Editing a minibinder against a Streptomyces RHS repeat protein

The target is an RHS repeat domain-containing protein from Streptomyces sp. NRRL F-2664.

Target sequence: TVSTTAYTYDGDTGLLLSSAVTDASGATTVRQTEYDALNRVTGMWEGARDDADAKQNTLITYAYDGEGRLVSVAYPDGKAVSRAYDQHGQLETATDAAGAVTAY

Starting binder: DRVFEVIAEELYKKYGVEGGNIEFTLSEDSLVIEVIAKPKDAFDVVVSVMEKLMEEPSSFTILAINQPLFEADDGKTKVSINLAVKLN

Modelled complex:
Amino acid sequence: TVSTTAYTYDGDTGLLLSSAVTDASGATTVRQTEYDALNRVTGMWEGARDDADAKQNTLITYAYDGEGRLVSVAYPDGKAVSRAYDQHGQLETATDAAGAVTAY
Amino acid sequence: DRVFEVIAEELYKKYGVEGGNIEFTLSEDSLVIEVIAKPKDAFDVVVSVMEKLMEEPSSFTILAINQPLFEADDGKTKVSINLAVKLN
């Protein structure tokens, strides 16, 4: 009844696709990761890879801007936290999950 | 960076994670955050950490999330959040 970890990798890219952690009671939690063409994480969810309902209910998405910066984290309920940067690369605004904007 | 204090406070309040179970390692091009949490909380820990990183100003800009790792750790789960960053 020792806790164990199992990983699954994409056979072409070598990127980690899933992890399964089994606790001492035998309960297993599985997490999935998605990537863009630049091998950056764009999505993560909890559940089996082919479980569309689990994906719909738990998917967190990550978006990047054209300068390669993380600008958005979106939740299953449609809320998101986000950032905007000015033309000089400095943080201009941050928006929290409630929609409150801070300007810099 | 205050964001690390904000993260530690949030993980304690929401998941009971004590400070000795959180490690931050910031370098010129990476930020690694390691958290030892209850297995059921580990996914939500990643979500909460990334939320606070996006909400709080800091001395770095997050360029990419490399895959988070979830690893069994003596009845708990060790979460490793690996970020490519640029120092401001």

All structures and binding effects here are predictions from evaluating modelled interfaces, not measurements.

Step 1 applies I65V+N66K to the starting binder, our first template. I65, in the binder's third strand, pairs backbone to backbone with target V41, hydrogen-bonds to Y64 and packs against V41, Y62 and L70. Binder N66 only grazes V41. The variant is predicted to bind more tightly and becomes the template. Both new residues make the same contacts as the old ones, so the contacts don't explain the gain.

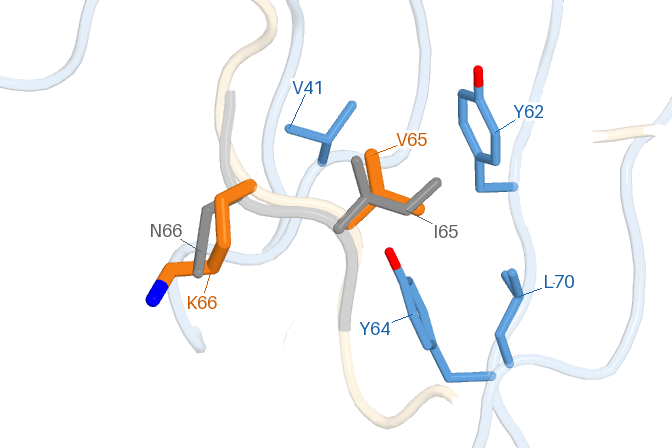
I65V+N66K near target V41, Y62, Y64 and L70, with old side chains in gray, new ones in orange and target residues in blue. Here and below, any dashes link polar atoms that lie close in one sampled model; the description keeps to bonds found in a majority of the models.

Step 2 is P39Q+E56V+F70E. P39, in the binder's second helix, and loop residue E56 make backbone hydrogen bonds to target R31 and R83 respectively. Binder F70 lies against R31 and bonds through its backbone to Y7. The result is a large predicted loss. V56 keeps its bond, but Q39 loses R31 and E70 finds no stable contact. The binder shifts, pulling its F43 off target W45, E46 and I60. Losing both original holds on R31 may be what unseats it.

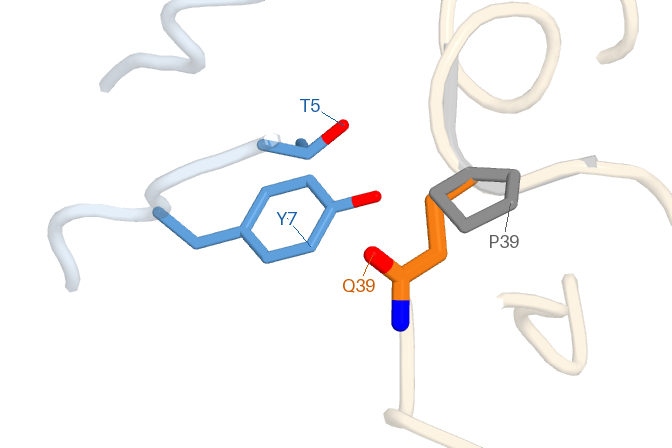
P39Q near target T5 and Y7, with the old binder overlaid on the new pose.

Step 3, V47E+E51D, changes the same helix, where V47 rests on target I60 and Y75, and E51 hydrogen-bonds to Y75. This design is predicted to bind more weakly. D51 preserves the bond, while E47 keeps Y75 but loses I60. A carboxylate is probably a poor neighbour for that hydrophobic side chain.

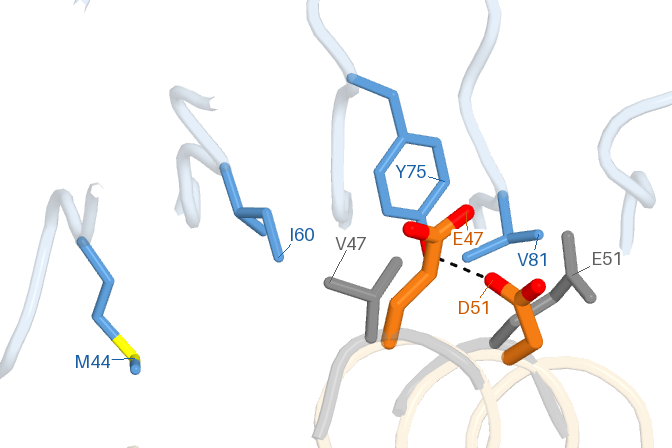
V47E+E51D beside target M44, I60, Y75 and V81.

In step 4 the edits are L63I+F70R. Binder L63 only skims the target around R40 and G68, while F70 holds R31 and Y7. Predicted binding is much weaker. I63 packs on target G68, but R70 trades the old partners for Y9, and binder P39 loses its bond to R31. Arginine plausibly avoids the like-charged R31, which a flat aromatic ring can lie against.

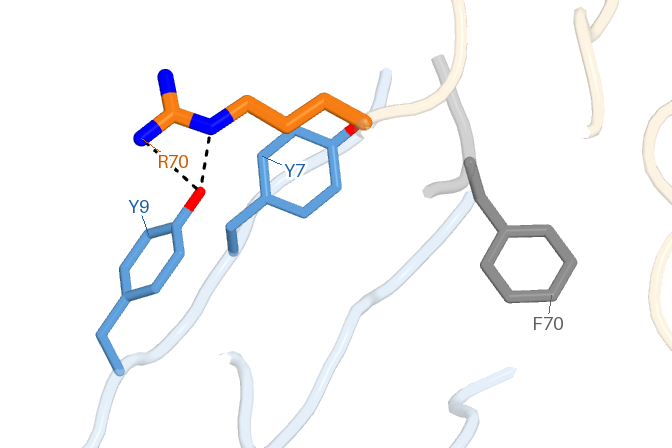
F70R with target Y7 and Y9, the old binder superimposed on the new pose.

Step 5 brings M54I+I62M+A72V. Helix residue M54 spreads across target L70 to V73 and V81 to R83. In the binder's strand, I62 pairs with and packs on target L70, and A72 touches S3 and T4 and bonds to T5. A predicted loss follows. Contacts at 62 and 72 persist, while I54 no longer reaches target S72. Flexible methionine may fit this broad patch better than branched isoleucine, though the other edits could contribute.

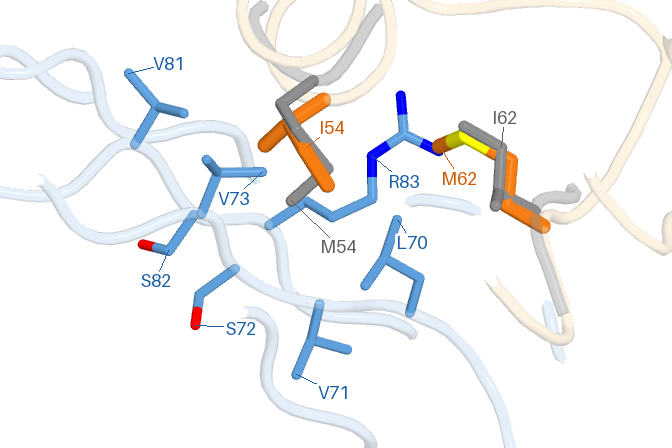
M54I+I62M against target L70 to V73 and V81 to R83.

Step 6 is M50F+E71V. In the helix, M50 packs on target Y62, while strand residue E71 just brushes T5, Y7 and V21. The pair is predicted to weaken binding. V71 stays peripheral and F50 adds target L70 and V73, but binder E51 loses its hydrogen bond to Y75. The rigid ring may nudge the helix out of its preferred seat.

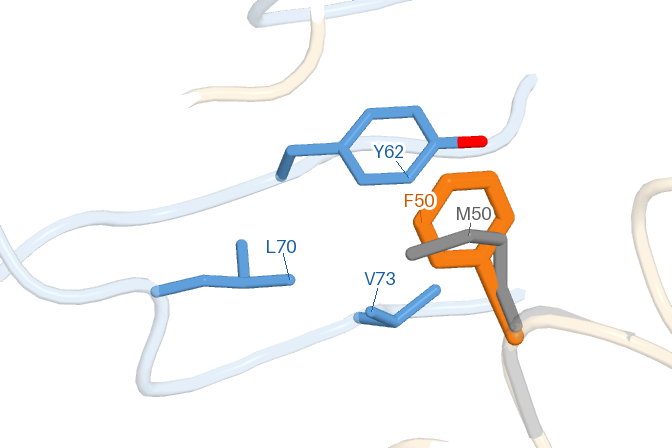
M50F among target Y62, L70 and V73.

Step 7 combines L53E+A64Q. Binder L53 bonds to target R83 through its helical backbone, and A64 sits against R40 from the strand. The predicted loss is large. The variant has no reliably modelled pose, so its contacts can't explain why. Replacing a helix leucine with a charge could disturb the binder's own packing, but that is a guess.

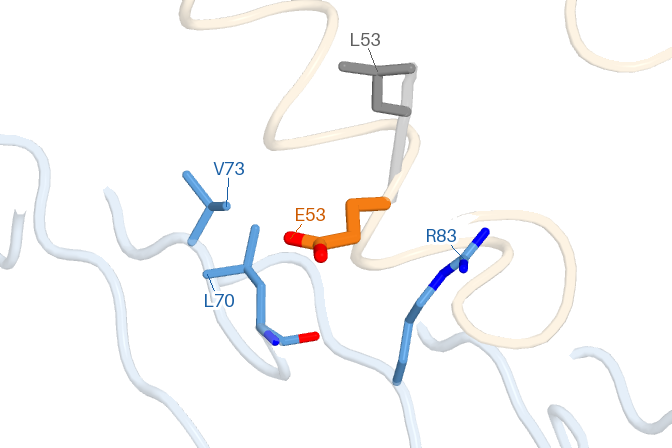
L53E near target L70, V73 and R83, with the variant placed on the earlier design's pose.

Step 8 tries M54W+L63Y+P68Y. Binder M54 covers the patch around target V73 and V81, L63 is marginal, and strand residue P68 lightly touches L16, T33 and M44. This variant is predicted to bind far more weakly. W54 misses target V71 and S82, Y63 leans on G68 and R69, and Y68 meets G14 and L15. The pose shifts, parting binder V47 from I60 and P39 from R31. Together the rings are probably too bulky for the original fit.

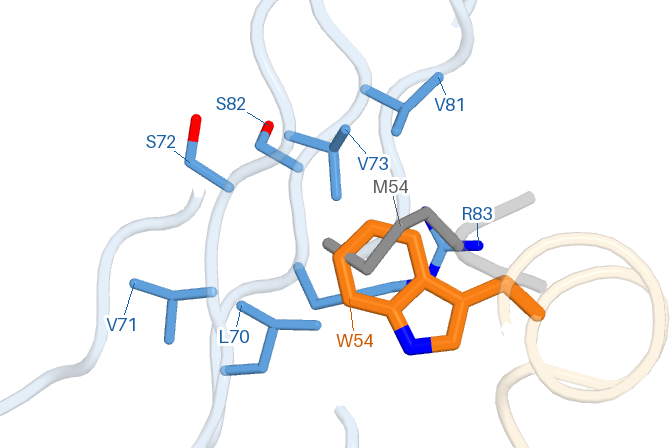
M54W over target L70 to V73 and V81 to R83.

Step 9, A64E+P68T, replaces the binder alanine against target R40 and the proline that grazes M44. It comes out as a large predicted loss. Despite their opposite charges, E64 hardly touches R40, and T68 only brushes target G14. The binder moves, and its F43 leaves E46 and I60. A new salt bridge from binder D44 to target R31 apparently cannot make up for the displacement.

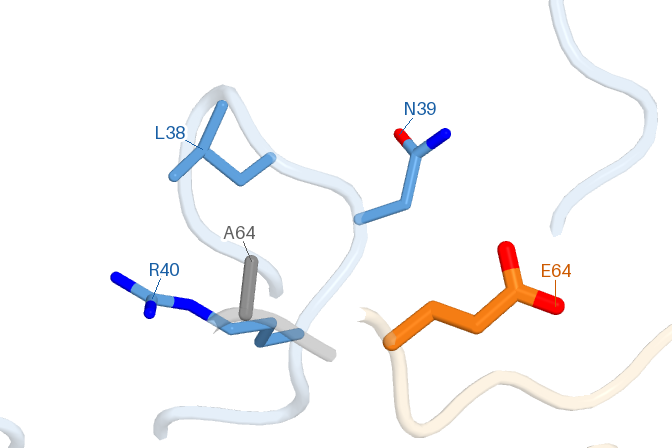
A64E by target L38, N39 and R40, with the old binder overlaid on the new pose.

Step 10 is L63A+F70R, changing the binder's marginal leucine and the phenylalanine on target R31. Binding is predicted to be much weaker. A63 remains marginal, while R70 packs on Y7 without the backbone bond or the R31 contact. Binder P39 and E51 lose their hydrogen bonds too. Since step 4 went similarly with a different residue at 63, F70R is the likely culprit.

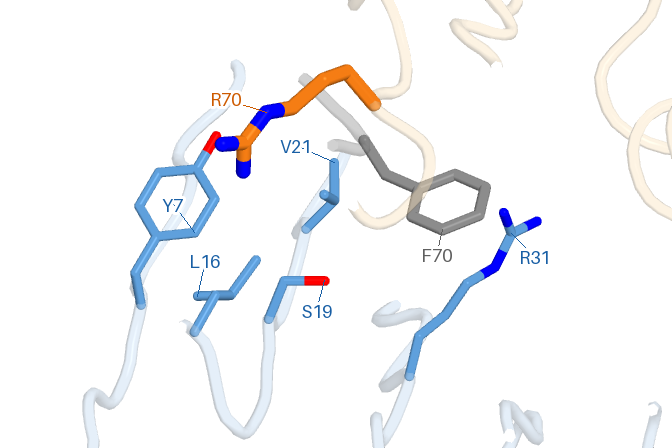
F70R near target Y7, L16, S19, V21 and R31.

Step 11 introduces V47K+P68V+L69Q. Binder V47 packs on target I60 and Y75, P68 barely reaches M44, and strand residue L69 rests on Y7. The outcome is a predicted gain, and this becomes the template. K47 keeps both partners, probably using its long hydrocarbon stem. V68 packs on M44, and Q69 hydrogen-bonds to Y7 while packing on Y7 and L16. Binder F70 also gains packing and a backbone bond with target S19, and F43 reaches T58. The strand seems better seated, though no single edit can be credited.

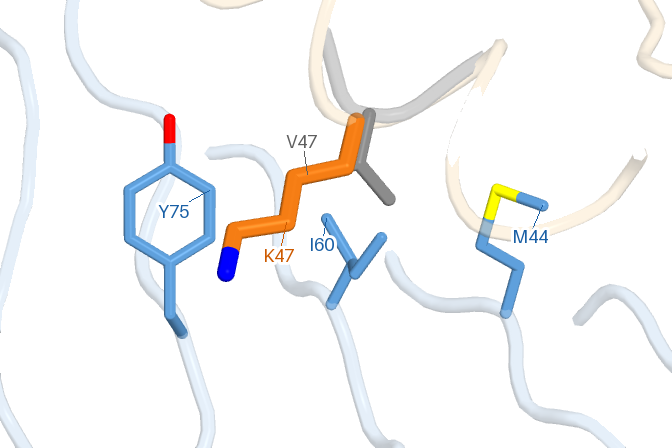
V47K beside target M44, I60 and Y75.

Step 12 applies K47W+A64L where the binder's lysine lies on target I60 and Y75 and its alanine on R40. Compared with the new template, it is predicted to bind more weakly. W47 leaves I60 for target V73 to Y75 and K79 to V81, and L64 adds Y64. However, binder E51 and F70 lose their bonds to Y75 and S19. The extra bulk seems to buy packing at the expense of well-placed hydrogen bonds.

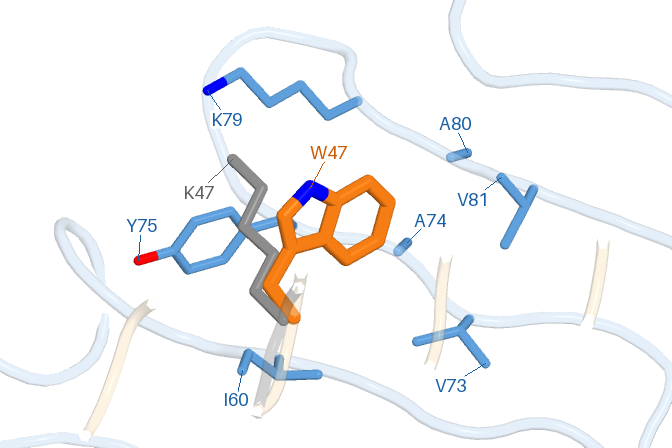
K47W with target I60, V73 to Y75 and K79 to V81.

Step 13 is P39W+V65L+G75S. Binder P39 bonds to target R31, V65 pairs with V41 and packs on V41 and Y62, and loop residue G75 grazes S3. Predicted binding weakens. W39 keeps its bond and adds target D23, L65 matches valine's contacts, and S75 has no lasting partner. Binder F43 loses T58, while F70 loses M44 and its S19 bond, so the edits may act indirectly by loosening these aromatics.

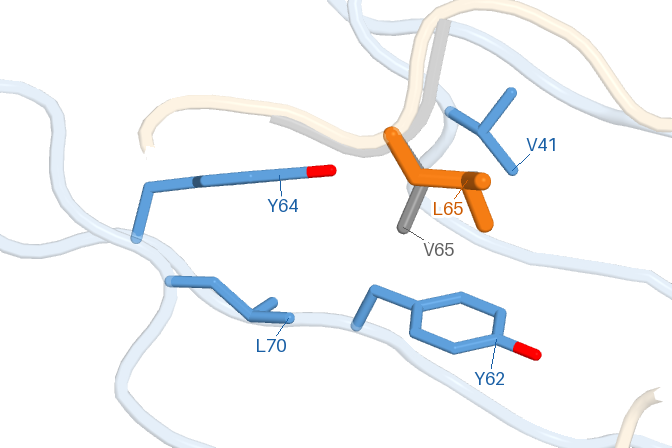
V65L near target V41, Y62, Y64 and L70.

Step 14 makes E55I+E71Y+G75L. Helix residue E55 sits against the like-charged target D96, while binder E71 and G75 only skim the target near T5 and S3. The net effect is a predicted loss. I55 removes the charge clash, packs on target V81 and D96 and makes a backbone bond to Y104. Y71 stays peripheral and L75 reaches target A24. But binder E51 loses its Y75 bond and F70 leaves S19, which may outweigh those additions.

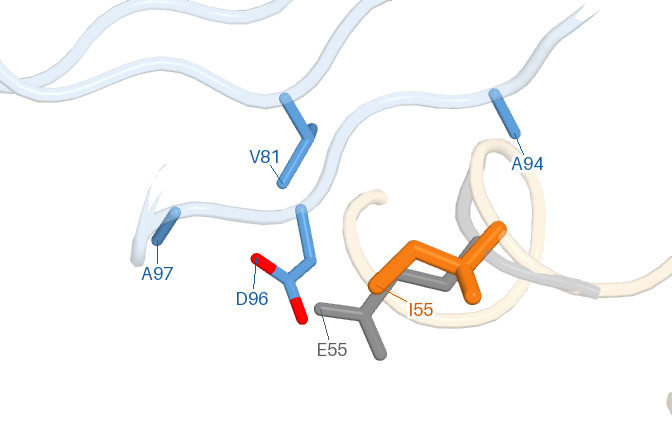
E55I among target V81, A94, D96 and A97.

In step 15, F43L+L63A+A72H, the helix residue F43 starts out covering target R31, M44, W45, E46, T58 and I60. Binder L63 contributes little contact, and A72 touches S3, T4 and T5. The variant is predicted to bind more weakly. L43 gives up R31, M44 and T58, H72 loses S3, and A63 changes little. The bonds to target Y75 and S19 also go. Leucine is probably too small to span what the ring covers.

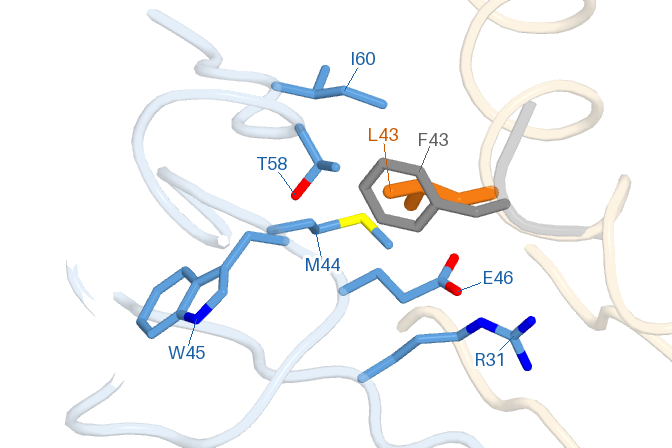
F43L against target R31, M44, W45, E46, T58 and I60.

Step 16 is M50Y+D73S, altering the binder methionine on target Y62 and a strand aspartate that brushes S3. Here the prediction is a large loss. S73 has no consistent contact, and Y50 adds target V73, but binder E51 again loses its Y75 bond. The echo of step 6 suggests that rings fit poorly at 50, and burying a hydroxyl could add to the cost.

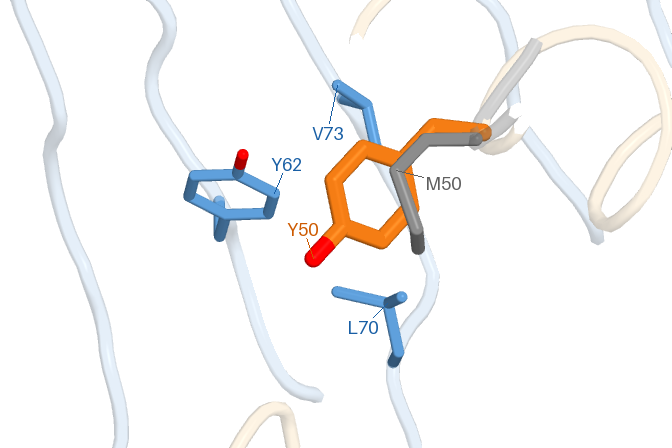
M50Y beside target Y62, L70 and V73.

Step 17 combines A42P+F43A+F70Y. Binder A42 grazes target R31, F43 spans the patch from R31 to I60, and F70 packs on S19, R31 and M44, with backbone bonds to Y7 and S19. The design is predicted to bind far more weakly. P42 packs on R31, but A43 barely touches the target, and Y70 loses M44 and the S19 bond. Removing the ring at 43 is the likeliest cause, though a helix proline may also hurt.

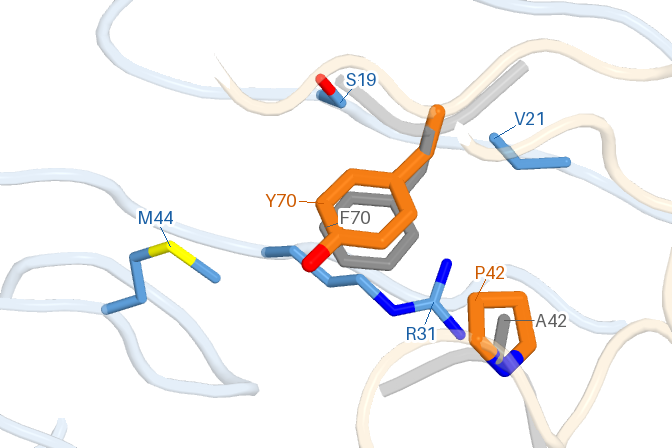
F70Y+A42P near target S19, V21, R31 and M44.

The best design is the template from step 11, carrying V47K+I65V+N66K+P68V+L69Q. It has a confidently modelled interface and is predicted to bind much more tightly than the starting binder.

Final binder: DRVFEVIAEELYKKYGVEGGNIEFTLSEDSLVIEVIAKPKDAFDVVKSVMEKLMEEPSSFTILAVKQVQFEADDGKTKVSINLAVKLN

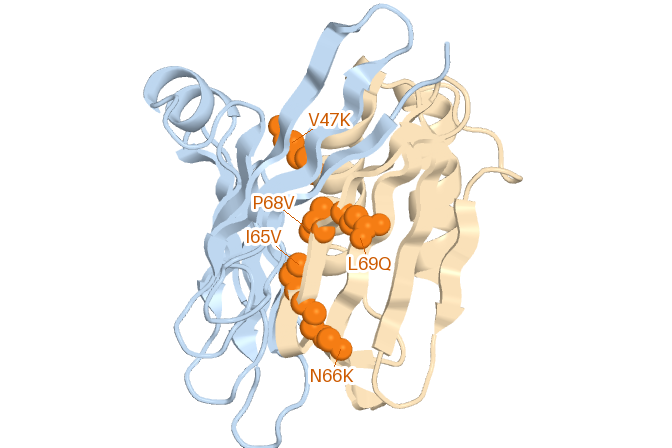
The final complex, with the target in pale blue, the binder in pale orange and side chains that differ from the start as orange spheres.

Against this target, the predictions favor a helix lying across its strands, alongside a binder strand held by backbone bonds. Since the edits came in groups, individual preferences are inferences. On the helix, they favor phenylalanine at 43 over target M44 to E46 and I60, and flexible methionines at 50 and 54 on the Y62 and V73/V81 patches. Position 47 suits a side chain that reaches both I60 and Y75, as lysine does, with E51 hydrogen-bonding to Y75.

On the strand, the favored pattern keeps I62 and V65 paired with target L70 and V41, and a small alanine at 64 against R40. Valine at 68 covers M44, glutamine at 69 bonds to Y7, and phenylalanine at 70 lies on S19, R31 and M44. The predictions argue against charge at binder position 70, smaller residues at 43, acids at 47 or 53, and rings at 47, 50 or 54. Added contacts tend not to pay when they cost the hydrogen bonds to target R31, Y75 or S19.